Client: The target is a bacterial DUF2250 domain-containing protein: MRKLTPSERSILDRLIFPESFDVIQEETELAYGELRDDIINLMNSRLIEVVESEQSPKNSIQWFDSDNIKESTYRITKSGIKHMKQVKR

The starting antibody Fv, with heavy (HC) and light (LC) chains each numbered sequentially, is: VH: QVQLQQSGPRLVRPSQTLSLTCAISGDSITSEDYSWSWIRQSPSRGLEWLGRTYPAEGVTNDYAVSVKSRITVNPDTSRNQFTLQLNSVTPEDTALYYCAREVLEIDTFLFDYWGQGTLVTVSS VL: QSALTQPASVSGSPGQSITISCTGTSSNPGLRFHATWYQQHPDKAPKVLLYYVSKRASGVSSRFSGSKSGNTASLTISGLQAEDQADYHCSSLLNISTWVFGGGTKLTVL

Predicted structure:
Amino acid sequence: MRKLTPSERSILDRLIFPESFDVIQEETELAYGELRDDIINLMNSRLIEVVESEQSPKNSIQWFDSDNIKESTYRITKSGIKHMKQVKR
Amino acid sequence: QVQLQQSGPRLVRPSQTLSLTCAISGDSITSEDYSWSWIRQSPSRGLEWLGRTYPAEGVTNDYAVSVKSRITVNPDTSRNQFTLQLNSVTPEDTALYYCAREVLEIDTFLFDYWGQGTLVTVSS
Amino acid sequence: QSALTQPASVSGSPGQSITISCTGTSSNPGLRFHATWYQQHPDKAPKVLLYYVSKRASGVSSRFSGSKSGNTASLTISGLQAEDQADYHCSSLLNISTWVFGGGTKLTVL
């Protein structure tokens, strides 16, 4: 189980409910590049996933890639919750 | 079947440490499925979550910001119980204290079993 | 400290319906809000009534229902009965590490 960075933990802590990239950035105060890289790493570790926003249903299927990263909504996975419970600072 | 039984003193002097114990029966404190929380209740503040322990495979604790500098929650896995220690108490810490089993899963966030409650008075 | 606001008291007559509100105050928890409601009779610990906004705990009457709209979760009790006289508490997560409760609502059945 890999160790999470402080910024990654801050992101996961806020994703118990679905949140957009812009809201995550506002709440964590991370720079765009740092948040982008953290989202990619968390996605690759399967600790977060892309979900459809309850407040902004989309007309087309959204696939996660680098072109969609700012337009996506994310939520913590079951694995992410377990990770946050078991690994301590 | 699960029961949480509380114990500890009911009167504590200001500046001292409030210490309470919660004994668990019908479940294991080390279950990966649950965390174990302390919650208090007063007329002026209502219910207030204080903190939790998750002692499955290593110990993880989280505390409310309002008490973080003064609180410790310690599991005792050999006795299947956990304790609350709250340092440097004042009369504002007078409350009915509960322990509770915490469920935090996708789409389920609740405390399903509670202790009987312990009224702790902080007074000189 | 109540991050969630509830009315201090509500009353109703037997057979009526009443609604208890729970509103986020400062960090928009209503938009991310999955309310849990507890019922508490005098001298008893709280008992789960509803969770995930509207799901009833085992053994809870269908007279109890929940909803949310914007920043507010609501508990509705239809067909009020004397046994419904109790305190009602809402709760939610601000994040994985932090629970919040409302201030509580005393329901009186007249």

Consultant: All structures and outcomes here are computed, so effects on binding are predictions rather than measurements.

Client: What happens with HC p.Ser35Arg and HC p.Tyr54Trp together?

Consultant: HC Ser35 grazes target Lys85, while HC Tyr54 rests against Lys85 and Gln86. The modelled interface deteriorates. Arg35 finds no stable partner, Trp54 keeps only Lys85, and HC Thr60 stops packing against that lysine. Arginine may be unwelcome near another positive charge, but either mutation could be responsible.

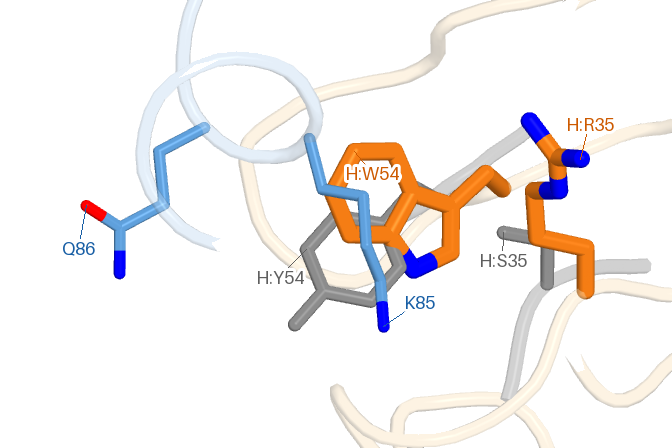
HC p.Ser35Arg and HC p.Tyr54Trp near target Lys85 and Gln86, with old side chains gray, new ones orange and target residues blue. These views use one predicted model apiece and draw its polar contacts as dashes; only those that persist from model to model count as bonds in the text.

Client: What about LC p.Arg32His?

Consultant: This CDR-L1 arginine lies against target Phe17 and Glu19 and forms salt bridges with Glu19 and Glu27. The modelled interface is essentially unchanged. His32 touches target Pro18 instead, while LC Phe33 and Leu93 pick up target Phe17 and Ile16, respectively. That packing may offset the lost bridges. The starting design stays.

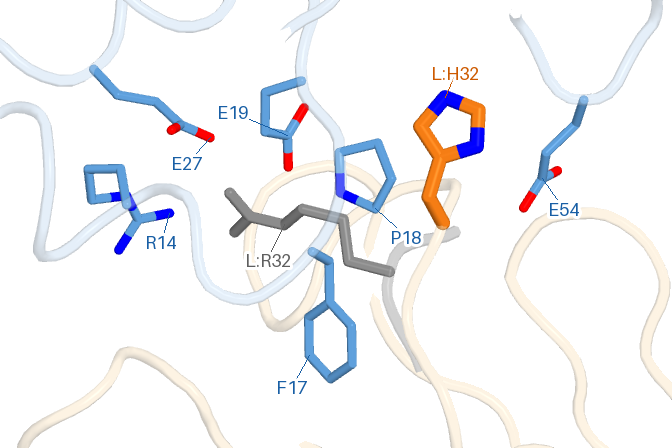
LC p.Arg32His with target Phe17, Pro18, Glu19 and Glu27.

Client: And HC p.Ile106Thr with LC p.Leu31Trp?

Consultant: HC Ile106, in CDR-H3, contacts target Thr77 and Ile81, whereas LC Leu31 has no lasting contact. The modelled interface holds level, so neither mutation is kept. Thr106 meets target Arg75 and hydrogen-bonds to the Lys78 backbone, perhaps trading hydrophobic contact for polar contact. LC Trp31 remains unengaged.

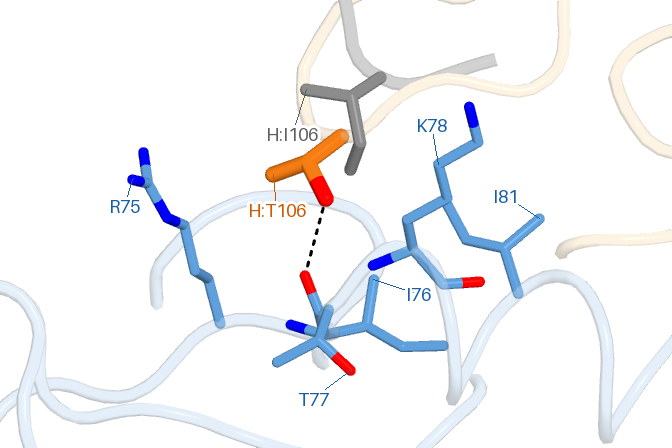
HC p.Ile106Thr with target Arg75, Thr77, Lys78 and Ile81.

Client: How does a candidate with HC p.Phe109Tyr and LC p.Leu93Arg fare?

Consultant: HC Phe109 sits against target Ile16 and Phe17, which LC Leu93 only brushes. Here the modelled interface deteriorates. No reliable binding arrangement emerges, leaving no contacts to interpret. A hydroxyl and a charge may suit this hydrophobic patch poorly, though their effects cannot be separated.

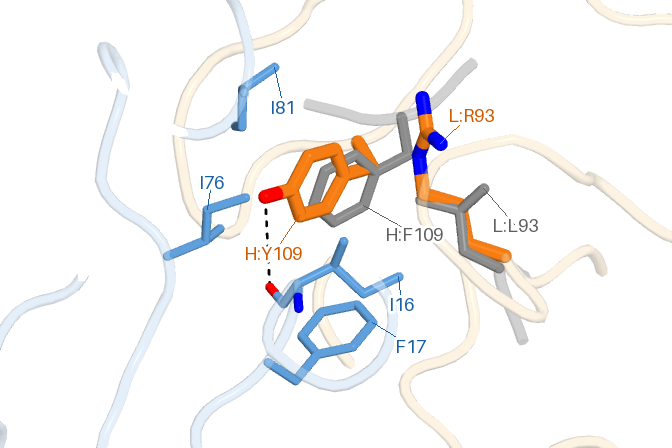
HC p.Phe109Tyr and LC p.Leu93Arg with target Ile16 and Phe17.

Client: What does HC p.Ser35Tyr do?

Consultant: The small CDR-H1 serine scarcely reaches target Lys85. With tyrosine, the modelled interface improves greatly, making this the best design so far. Tyr35 packs against Lys85, HC Glu105 gains a salt bridge to that lysine, and LC Phe33 meets target Phe17 and Pro18, although LC Arg32 loses its bridge to target Glu19. The ring plausibly supports the lysine's hydrocarbon stem, positioning its charged tip for the glutamate.

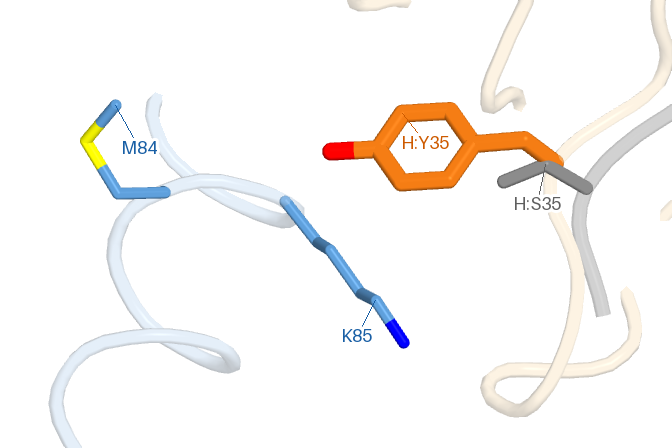
HC p.Ser35Tyr with target Met84 and Lys85.

Client: On that background, what about HC p.Glu105Arg with HC p.Ile106Val?

Consultant: Glu105 makes that bridge to target Lys85. Ile106 now touches target Arg75, Ile76 and Ile81, and its backbone hydrogen-bonds to Arg75. The pair makes the modelled interface deteriorate. Arg105 merely skims target Ile81, while Val106 keeps the backbone bond and contacts Lys78 and Ile81. Losing the salt bridge is a likely cause, but the valine may contribute.

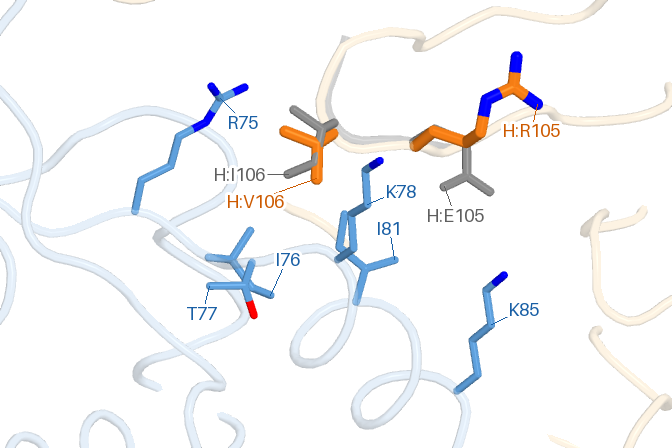
HC p.Glu105Arg and HC p.Ile106Val with target Arg75, Ile81 and Lys85.

Client: And HC p.Thr60Ser?

Consultant: This CDR-H2 threonine hydrogen-bonds to the target backbone at Lys85 and Val87. There is little change in the modelled interface, and threonine stays. Serine makes only glancing contact with target Lys85 through Lys88, suggesting that the threonine's bonds add little.

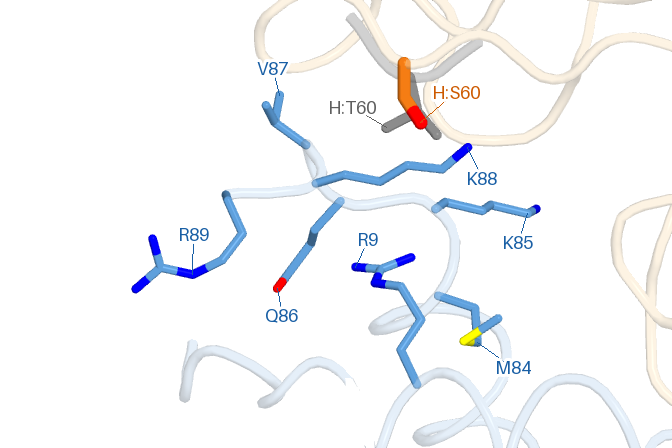
HC p.Thr60Ser with target Lys85, Gln86, Val87 and Lys88.

Client: What comes of LC p.Gly30Gln?

Consultant: The CDR-L1 glycine hardly reaches target Phe17. The modelled interface stays comparable, so the mutation is dropped. Glutamine packs against Phe17 and hydrogen-bonds to target Glu19, but LC Leu93 loses Phe17 and LC Phe33 loses target Glu54. The gains and losses may cancel.

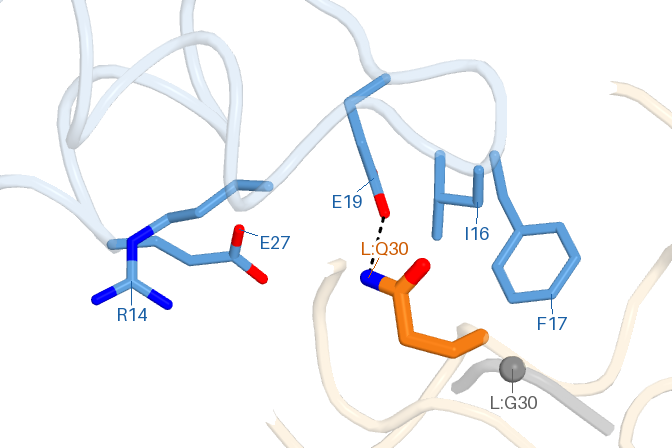
LC p.Gly30Gln with target Phe17 and Glu19.

Client: How about LC p.Ile96His?

Consultant: In CDR-L3, Ile96 nestles against target Asp13 and Ile16, and its backbone hydrogen-bonds to Asp13. The modelled interface deteriorates with histidine. The Asp13 contacts survive, but the side chain exchanges target Ile16 for Met84. A polar ring probably suits this hydrophobic spot less than an aliphatic chain does.

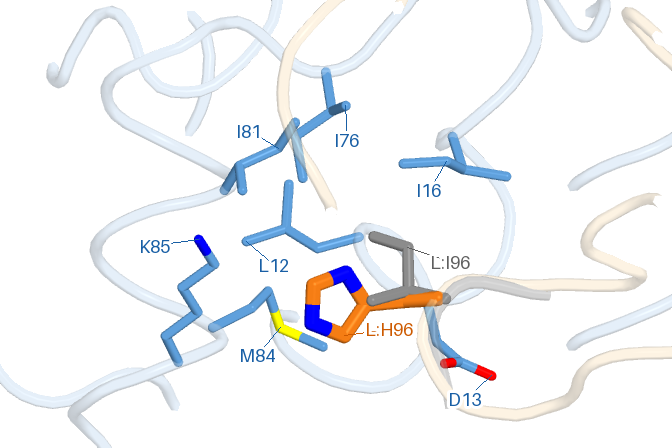
LC p.Ile96His with target Asp13, Ile16 and Met84.

Client: What is the effect of HC p.Thr60Phe?

Consultant: Thr60 bonds to the backbone of target Lys85 and Val87. This candidate's modelled interface deteriorates. Phenylalanine leans on target Val87 and Lys88 without hydrogen bonds, and LC Phe33 loses target Pro18 and Glu54. Since serine gives up the same bonds harmlessly, the ring's bulk is the likelier problem.

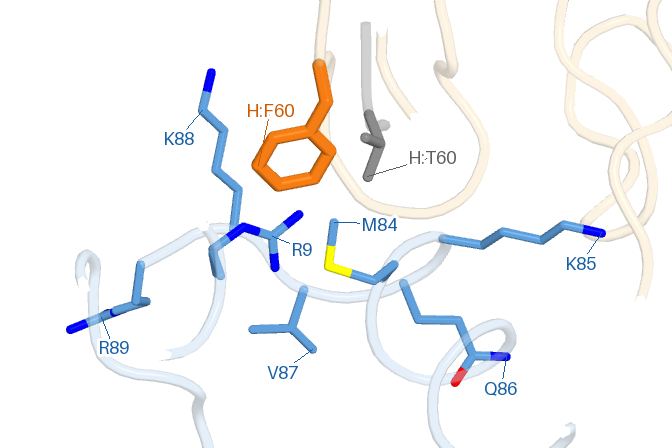
HC p.Thr60Phe with target Lys85, Val87 and Lys88.

Client: And HC p.Tyr54Asp?

Consultant: The CDR-H2 tyrosine lies against target Lys85 and Gln86. The modelled interface deteriorates sharply. Aspartate scarcely contacts Lys85, HC Glu105 loses its bridge to that lysine, and LC Arg32 replaces LC Phe33 on target Phe17. The lysine seems to need the ring's packing more than another nearby negative charge.

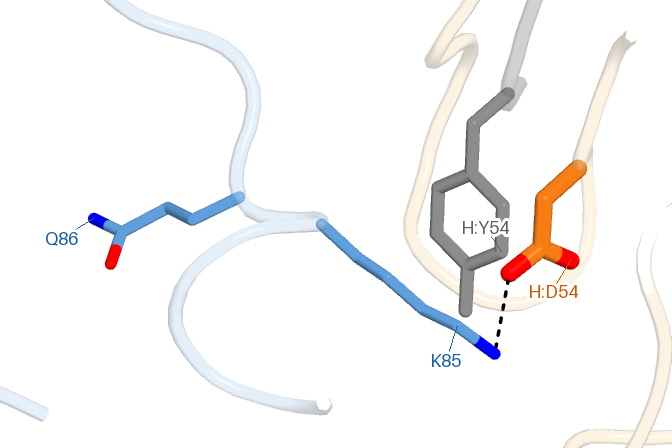
HC p.Tyr54Asp with target Lys85 and Gln86.

Client: What about HC p.Thr60Asn with LC p.Phe33Glu?

Consultant: HC Thr60 bonds to the target backbone at Lys85 and Val87, and LC Phe33 touches target Phe17, Pro18 and Glu54. The modelled interface improves, and both mutations enter the best design so far. Asn60 hydrogen-bonds to target Lys88 and the backbone of Met84, Lys85 and Gln86, also packing against the latter two. Glu33 retains target Pro18. An amide can both donate and accept hydrogen bonds, which may suit this helix end, but neither mutation appears alone to settle the credit.

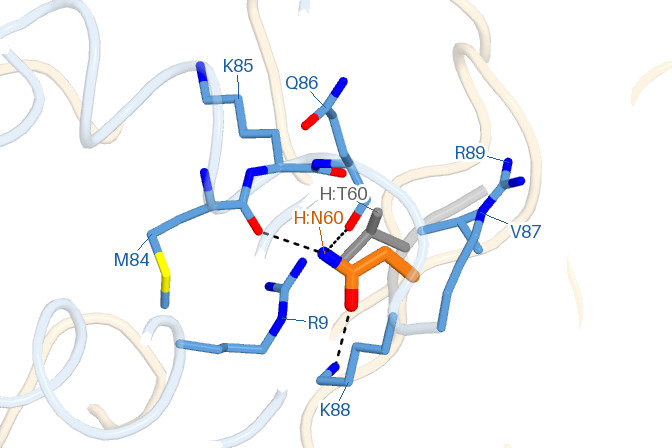
HC p.Thr60Asn with target Met84, Lys85, Gln86 and Lys88.

Client: How does LC p.Ile96Leu compare?

Consultant: Ile96 now contacts target Asp13, Ile16, Ile76 and Met84. The modelled interface is much the same, and isoleucine stays. Leucine keeps the backbone bonds to Asp13 and all the packing except Ile76, so either aliphatic shape appears adequate.

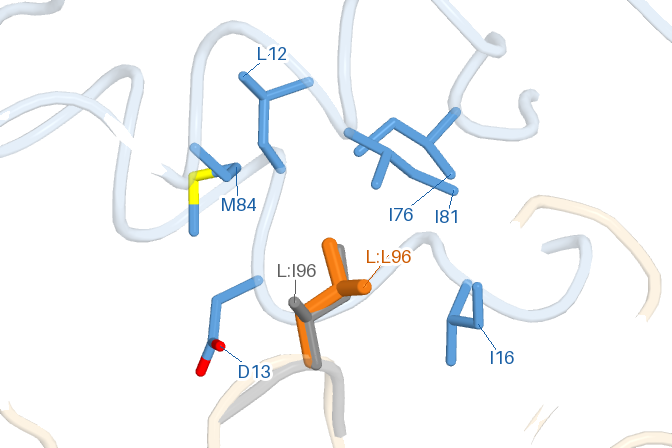
LC p.Ile96Leu with target Asp13, Ile16, Ile76 and Met84.

Client: And its neighbor, with LC p.Asn95Arg?

Consultant: Asn95 rests against target Asp13. With arginine the modelled interface improves, and this becomes the best design so far. Arg95 forms a salt bridge with Asp13 and packs against both it and target Arg14. The bridge and packing presumably outweigh repulsion from Arg14's nearby positive charge.

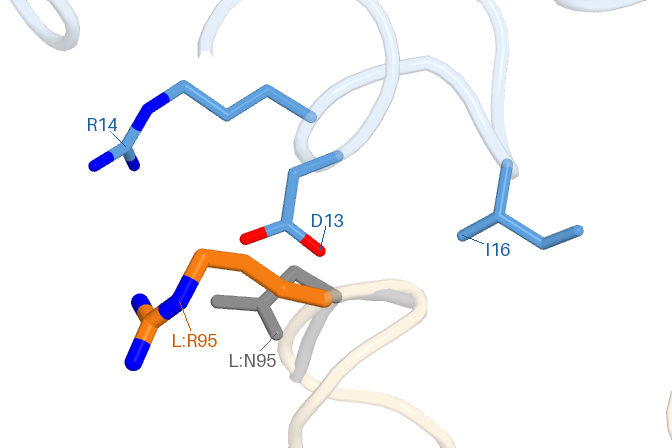
LC p.Asn95Arg with target Asp13 and Arg14.

Client: What does HC p.Tyr54Asp do on this background?

Consultant: Tyr54 now packs only against target Lys85. Again the modelled interface deteriorates. Aspartate hardly reaches the lysine, and HC Asn60 loses both its packing there and its hydrogen bond to target Lys88. The ring may therefore help hold neighboring contacts in place.

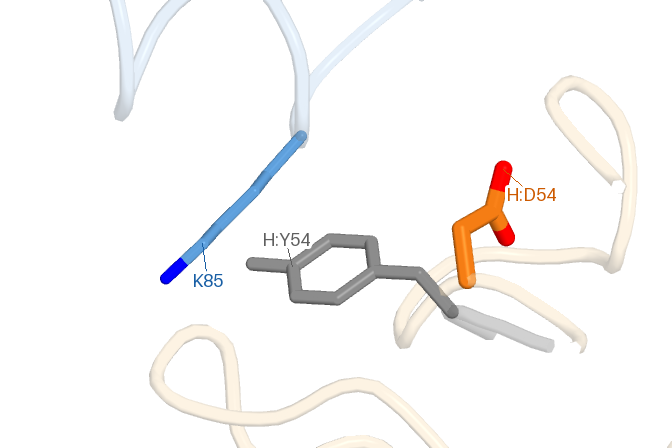
HC p.Tyr54Asp with target Lys85.

Client: What about HC p.Glu57Thr?

Consultant: This CDR-H2 glutamate just brushes target Val87. The modelled interface shows no real change, so glutamate stays. Threonine only skims target Gln86 and Val87, probably too lightly to matter.

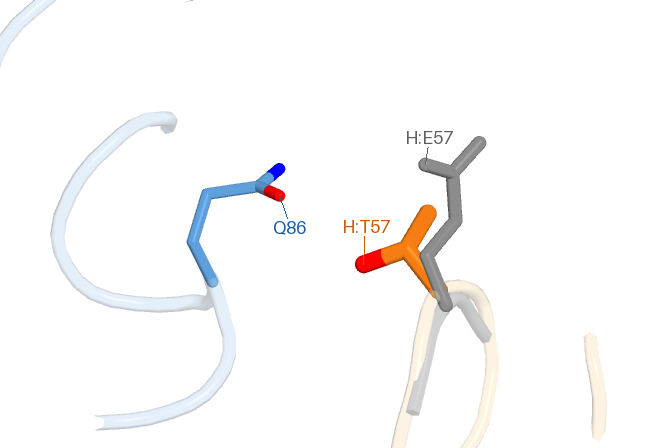
HC p.Glu57Thr with target Gln86.

Client: And HC p.Glu57Ile?

Consultant: Starting from the same faint contact with target Val87, the modelled interface again holds steady, and the mutation is not kept. Isoleucine also just grazes Val87. Charged, polar and hydrophobic residues fare alike, suggesting a peripheral position.

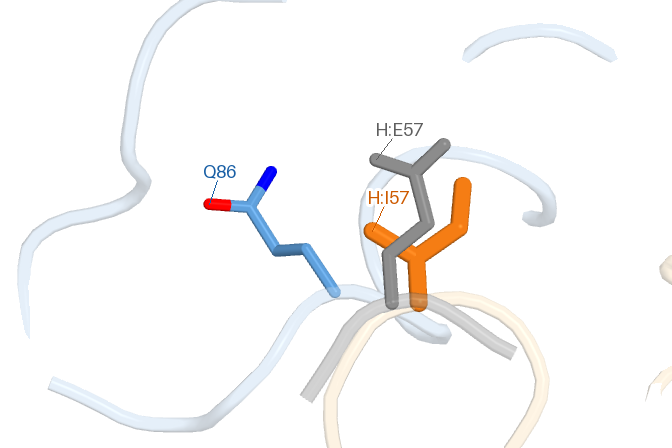
HC p.Glu57Ile with target Gln86.

Client: How does HC p.Tyr35Thr fare?

Consultant: Tyr35 lies against target Lys85. Replacing it makes the modelled interface deteriorate. Threonine still contacts the lysine, but the binder shifts. HC Ala56 and Val59 meet target Gln86, while HC Asn60 loses its bonds to the backbone of target Met84 and Lys85. A short side chain may reach the lysine only at the expense of that network.

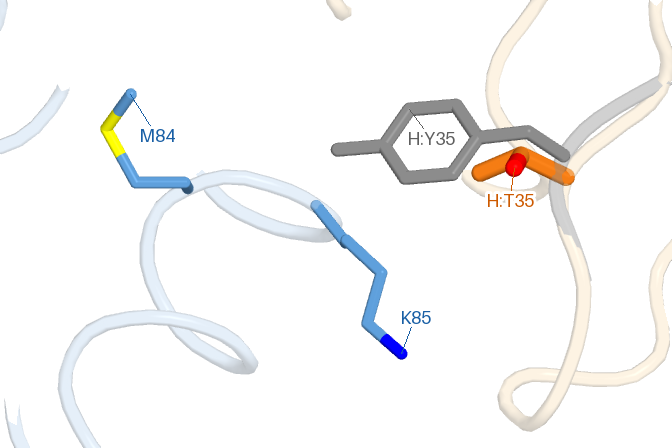
HC p.Tyr35Thr with target Met84 and Lys85.

Client: Which design is best overall?

Consultant: It carries HC p.Ser35Tyr, HC p.Thr60Asn, LC p.Phe33Glu and LC p.Asn95Arg. Its modelled interface is confidently predicted and greatly improved over the start. Its sequence is: VH: QVQLQQSGPRLVRPSQTLSLTCAISGDSITSEDYYWSWIRQSPSRGLEWLGRTYPAEGVNNDYAVSVKSRITVNPDTSRNQFTLQLNSVTPEDTALYYCAREVLEIDTFLFDYWGQGTLVTVSS VL: QSALTQPASVSGSPGQSITISCTGTSSNPGLREHATWYQQHPDKAPKVLLYYVSKRASGVSSRFSGSKSGNTASLTISGLQAEDQADYHCSSLLRISTWVFGGGTKLTVL

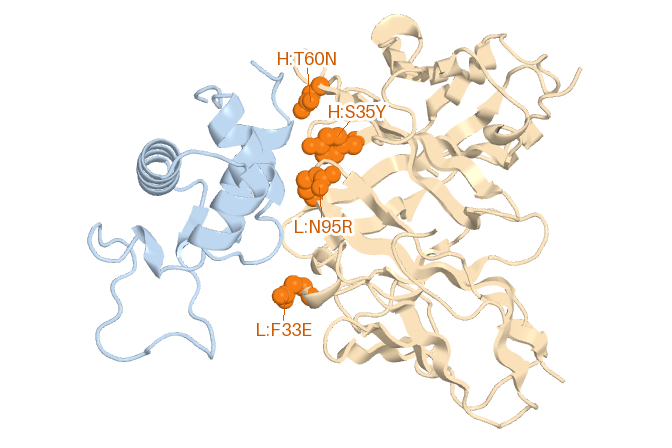
The whole final complex, with the target pale blue, the binder pale orange and side chains that differ from the start as orange spheres.

Client: What does this target want from a binder?

Consultant: The predictions favor surrounding target Lys85 with tyrosines at HC 35 and 54 and a glutamate at HC 105. Beside them, HC Asn60, introduced together with LC Glu33, bonds to the target backbone, and HC Asp62 pairs with target Lys88.

They also favor hydrophobic cover, with HC Leu104 and Ile106 on target Ile81, HC Phe109 on target Ile16 and Phe17, and isoleucine or leucine at LC 96. Target Asp13 takes backbone hydrogen bonds from CDR-L3 and a salt bridge from arginine at LC 95. HC 57, LC 30 and LC 32 tolerate the substitutions tried.

The predictions argue against small replacements for either tyrosine, phenylalanine at HC 60 and histidine at LC 96. More tentatively, because these come from paired mutations, they discourage arginine near target Lys85 and added polarity against target Ile16 and Phe17.